# Mutational analysis of a minibinder against a lipocalin-like domain-containing protein

The target is a lipocalin-like domain-containing protein from Planctomycetota.

Target sequence: MAKTKSKPPSPFAGRWRITSMSAWDQDFVDEEEEGYFEFDGEGSGEFHFGYVHGSMDCRPGTREGKPALECTWDGNDEMDPAQGRGWAVASGDELHGMIVFHSGDESEFRATRKGR

Starting binder sequence: NKEEIKKKYEEYKESLEVAYQHFIKRVYKQFKKSKSDEELLKAIERIFKDYEKRAKRKYEKFMRWLRRNQ

All structures and effects on binding described here are computational predictions, not measurements.

## 1. I24L/R57K

In the starting design, the first baseline, binder I24 on helix 1 makes no stable target contact, while R57 on helix 2 forms a salt bridge with target D105. Predicted affinity is essentially unchanged by I24L/R57K. L24 also stays off the target, and K57 keeps the bridge, as expected of a side chain with the same charge.

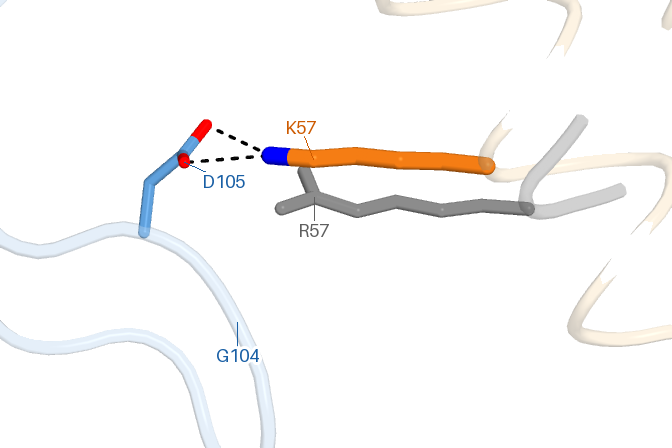
R57K beside target G104 and D105, with the old side chain in gray, the new one in orange and target residues in blue. In every panel, a dashed line is a polar contact in that particular model; some don't hold up in repeat predictions, and the text doesn't count them.

## 2. H22W

Binder H22, on helix 1, rests against target Y51 and E78 and hydrogen-bonds to E78. H22W is predicted to weaken binding greatly. The variant cannot be placed reliably on the target; the larger indole probably fits poorly where histidine supplies both packing and a polar bond.

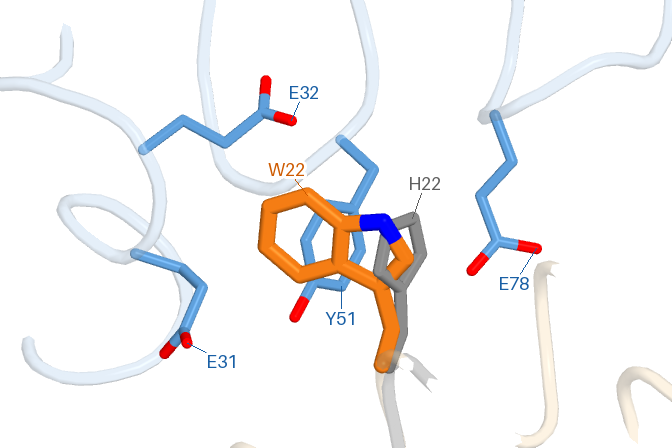
H22W overlaid on the baseline pose, with target E31, E32, Y51 and E78.

## 3. E14Q/K42E

This variant neutralizes binder E14, which lies against target M79, and reverses the charge of binder K42, a helix 2 residue with no persistent partner. Predicted affinity holds steady. Q14 still meets M79, a contact that seems not to need a charge.

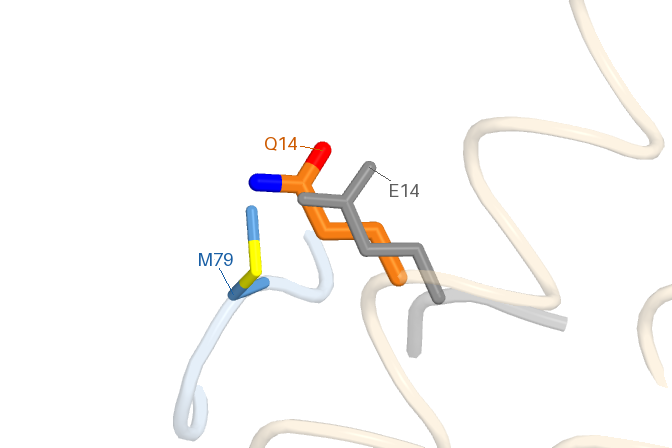
E14Q next to target M79.

## 4. R57K

Here R57K alone alters the binder's salt bridge to target D105. The mutation has no appreciable effect on predicted binding. K57 retains the bridge, and binder R54 adds packing against target E78. Either basic residue appears adequate at position 57.

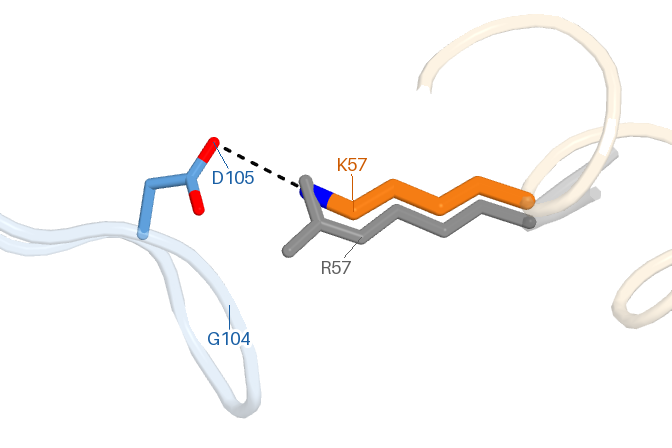
R57K with target G104 and D105.

## 5. A19Q/K53R

Binder A19 on helix 1 only grazes target E78, and K53 on helix 2 pairs with target D105. With A19Q/K53R, predicted affinity stays level. Q19 remains marginal, R53 preserves the salt bridge, and binder S15 gains contact with target M79. The mutated residues apparently do much the same work as before.

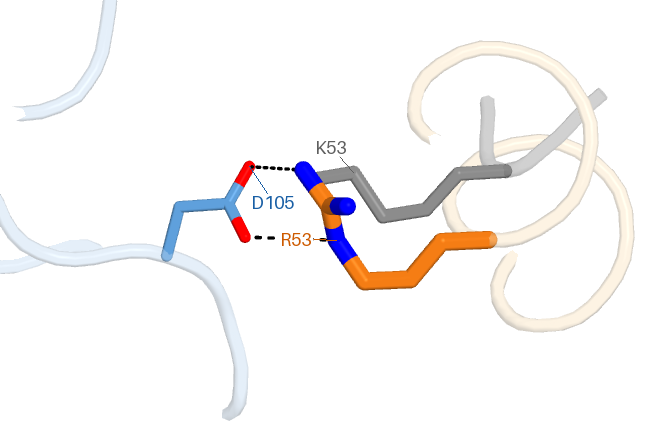
K53R near target D105.

## 6. Q30T

Q30T puts a shorter, branched side chain on helix 1, where binder Q30 brushes target D27. Binding is predicted to be about the same. T30 has no lasting target contact, suggesting that the original one contributes little.

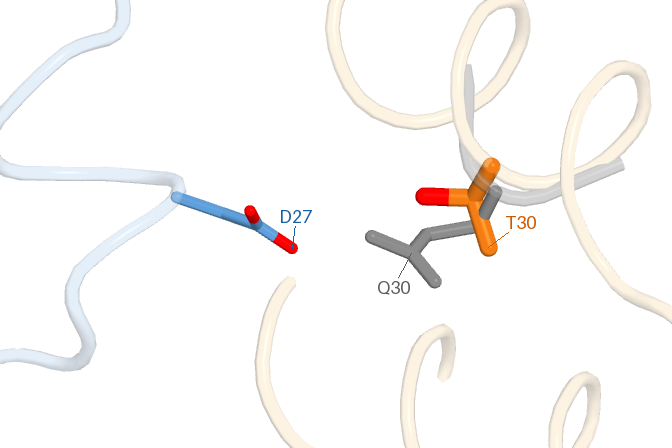
Q30T alongside target D27.

## 7. R26K

Binder R26, on helix 1, lies against target F28. Predicted affinity falls sharply with R26K, and no dependable binding pose emerges. Since the charge is conserved, the likely loss is arginine's reach or its flat guanidinium group, which suits packing against an aromatic ring.

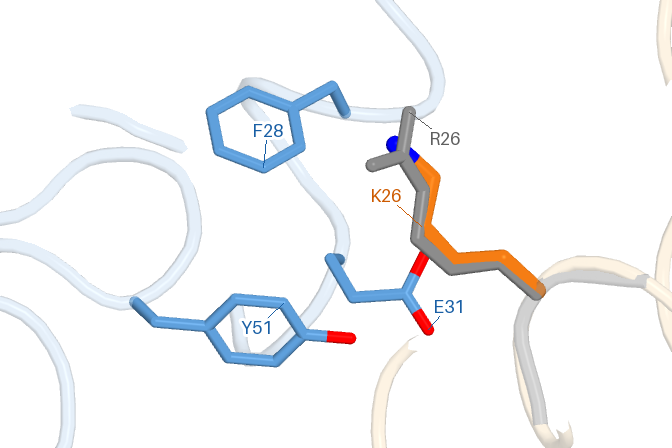
R26K superimposed on the baseline pose, with target F28, E31 and Y51.

## 8. R46E

R46E reverses the charge of a helix 2 residue that forms a salt bridge with target D25. Predicted affinity hardly moves. E46 loses the bridge, but binder K25 now pairs with target E31, and binder S15 and V18 gain packing against target M79 and E78, respectively. Either the D25 bridge is dispensable or these contacts compensate.

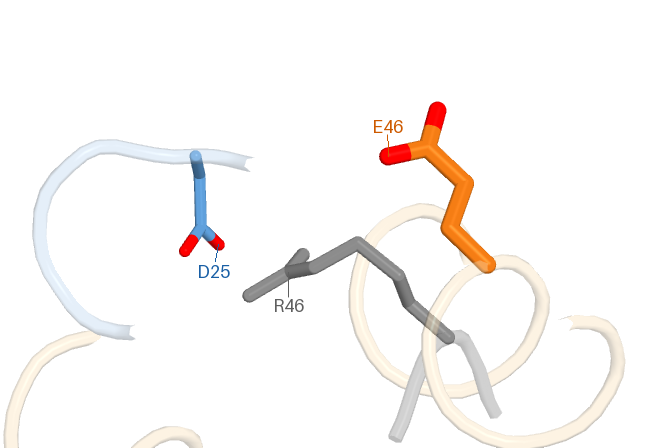
R46E and target D25.

## 9. A19Y/K53R

Tyrosine replaces binder A19, at the fringe of target E78, and arginine replaces binder K53, a partner of target D105. The pair is predicted to weaken binding, and the pose becomes uncertain. This design differs from variant 5 only at position 19, which implicates the tyrosine, perhaps because its ring is too bulky where flexible glutamine fits.

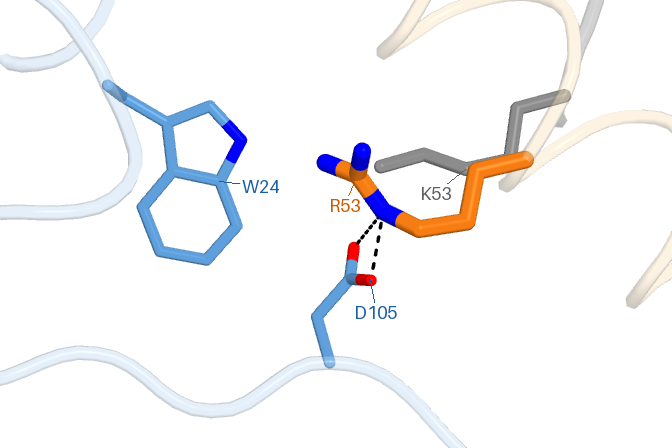
K53R with target W24 and D105.

## 10. D50L

Binder D50, on helix 2, makes only glancing contact with target W24. With D50L, predicted affinity rises markedly, and this variant becomes the baseline. L50 packs against both W24 and F28 of the target, while binder R26 gains a salt bridge to target E31. Leucine probably helps by covering the aromatic patch and by removing a negative charge that faces an acidic surface.

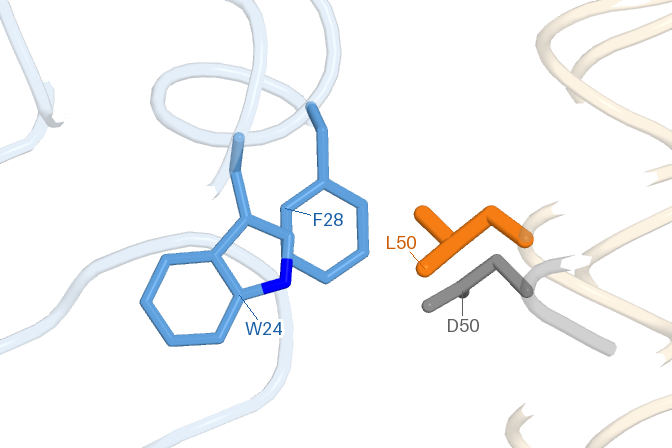
D50L beside target W24 and F28.

## 11. E14Q/A19S

On the D50L baseline, two helix 1 residues change: E14, which contacts target M79, and A19, which skims target E78. E14Q/A19S is predicted to strengthen binding, and both mutations join the baseline. Q14 and S19 keep those same contacts, while binder V18 gains packing against target E78. Less negative charge may help, but E14Q made no evident difference in variant 3, and neither mutation is tested alone, so the gain cannot be assigned.

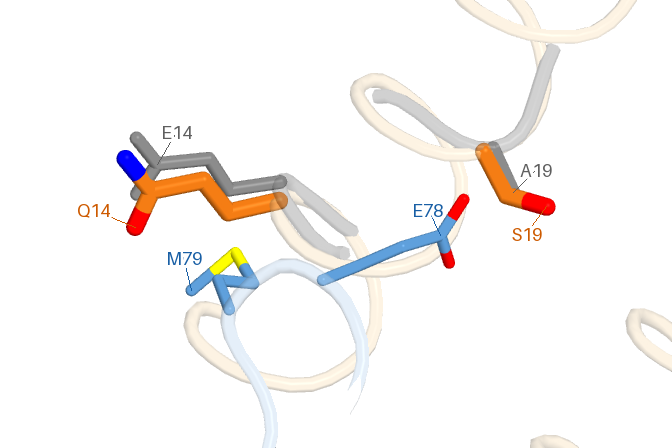
E14Q and A19S with target E78 and M79.

## 12. E4K

E4K reverses a charge near the start of helix 1, where the binder has no regular target contact. Predicted affinity matches that of the baseline. K4 finds no partner either, and is presumably too distant to benefit from the target's acidic residues.

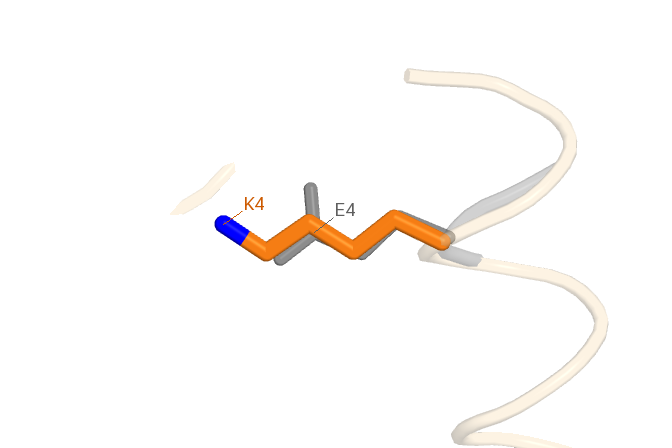
E4K, with no target residue close enough to be drawn.

## 13. L50P

Proline replaces binder L50, which covers target W24 and F28. A steep fall in predicted affinity follows. P50 only grazes W24 and no longer packs against F28. Besides giving up hydrophobic contact, proline lacks a backbone amide hydrogen and may distort helix 2.

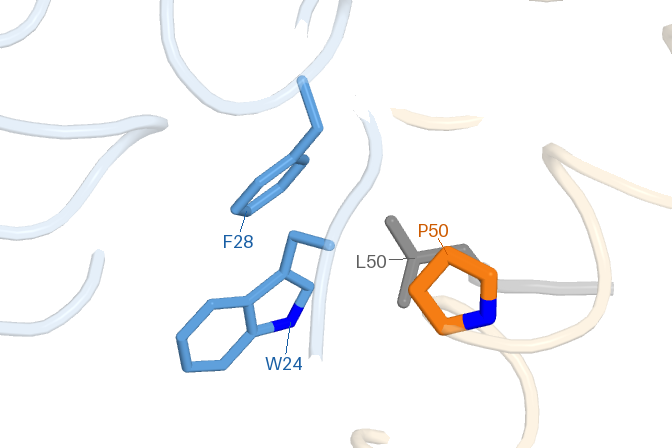
L50P near target W24 and F28.

## 14. R54N/K58H

On helix 2, binder R54 forms salt bridges with target D77 and E78, and binder K58 with target E78 and D80. R54N/K58H is predicted to weaken binding severely, leaving no trustworthy pose. Shorter, largely uncharged side chains probably cannot satisfy this acidic cluster, although the share of each mutation is unknown.

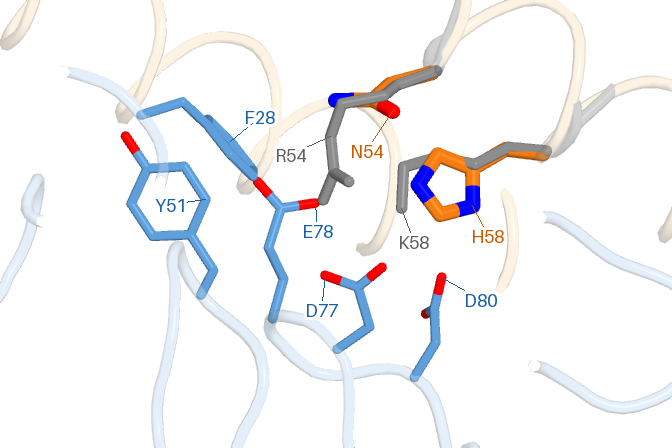
R54N/K58H placed on the baseline pose, with target F28, Y51, D77, E78 and D80.

## 15. Y28A

Y28A removes an aromatic ring from binder helix 1, at a position without sustained target contact. Little changes in predicted binding. A28 likewise stays clear of the target, so the ring appears unnecessary for the modelled interface.

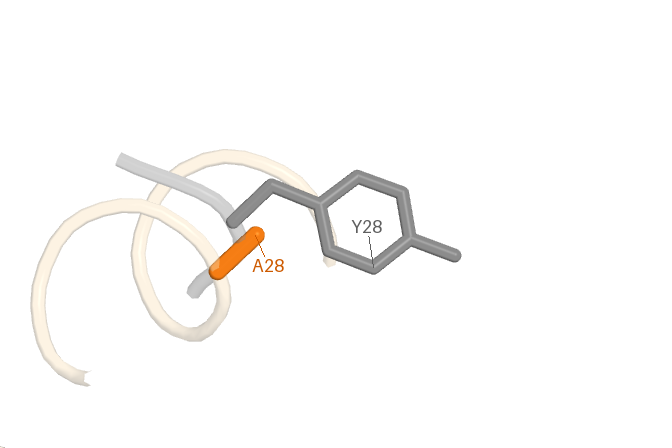
Y28A, with no target residue near enough to show.

## 16. E4K/I44V

Neither binder E4 on helix 1 nor I44 on helix 2 consistently touches the target. E4K/I44V leaves predicted affinity about where it was. Both new residues also lie outside the interface, which probably explains the tolerance.

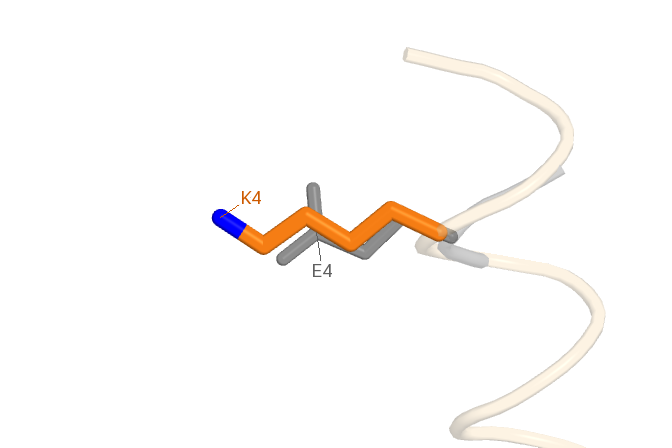
E4K, with no target residue within drawing range.

## 17. S15E

Binder S15, on helix 1, sits against target M79 and hydrogen-bonds to target D80. Predicted affinity falls substantially with S15E. E15 still touches M79 but brings its carboxylate close to D80, probably trading a hydrogen bond for repulsion. Binder K61 gains a salt bridge to D80, whereas binder V18 loses its packing against target E78 and binder R26 its bridge to target E31.

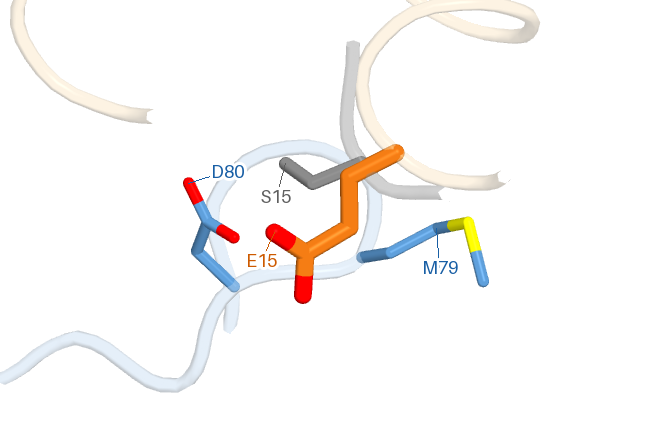
S15E next to target M79 and D80.

## 18. R26Q/R46P

In the baseline, binder R26 contacts target F28 and E31, forming a salt bridge with the latter, and binder R46 pairs with target D25. Together, R26Q/R46P are predicted to weaken binding greatly. Q26 instead hydrogen-bonds to target Y51, P46 has no stable partner, and binder K33 loses its bridge to target D27. Both the loss of arginine at 26 and a proline within helix 2 are plausible causes, and this variant does not separate them.

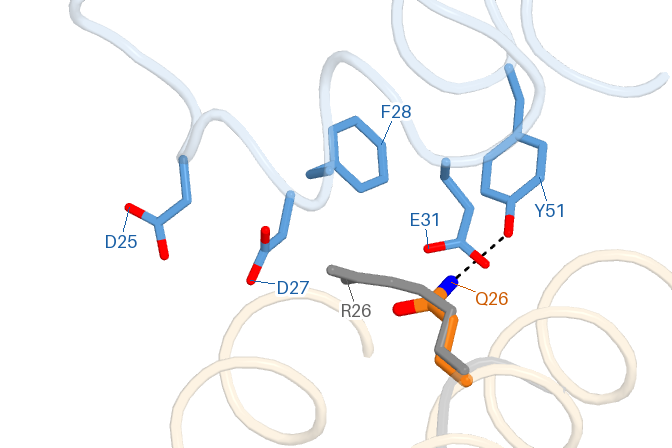
R26Q with target D25, D27, F28, E31 and Y51.

## Final design and target preferences

The best design is variant 11, which carries E14Q/A19S/D50L and has much higher predicted affinity than the start, with a confidently modelled interface.

Final binder sequence: NKEEIKKKYEEYKQSLEVSYQHFIKRVYKQFKKSKSDEELLKAIERIFKLYEKRAKRKYEKFMRWLRRNQ

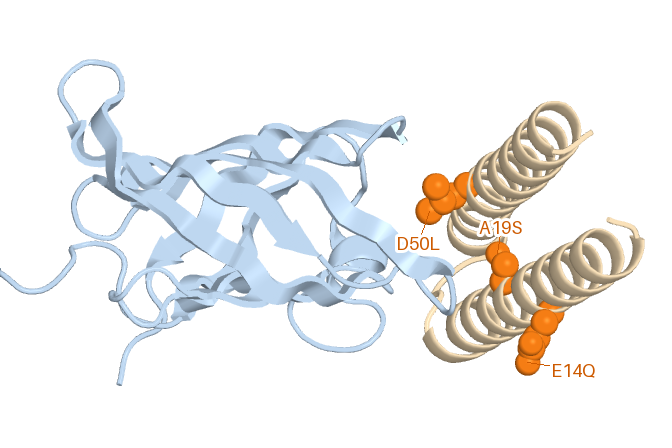
The final complex, with the target in pale blue, the binder in pale orange and side chains that differ from the start as orange spheres.

The predictions favor a basic helical face against this acidic site, with a hydrophobic side chain over target W24 and F28. Leucine at binder position 50 fills that role and gives the clearest gain. On helix 1, they favor arginine at 26 against target F28 and E31, histidine at 22 against target Y51 and E78, and a small hydrogen-bond donor at 15 facing target D80. Binder Q14 and V18 pack against target M79, and Q14 and S19 are favored as a pair.

On helix 2, the predictions favor keeping R54 and K58 together opposite target D77, E78 and D80. Lysine and arginine both appear to serve at binder positions 53 and 57, opposite target D105, and the bridge from binder R46 can be given up. Binder K29 and K33 pair with target E31 and D27, respectively, but their importance is untested.

The changes to avoid, by these predictions, are acidic residues at binder positions 15 and 50, large aromatic residues at 19 and 22, even a conservative lysine at 26, and proline within helix 2. Mutations away from the interface offer little predicted benefit.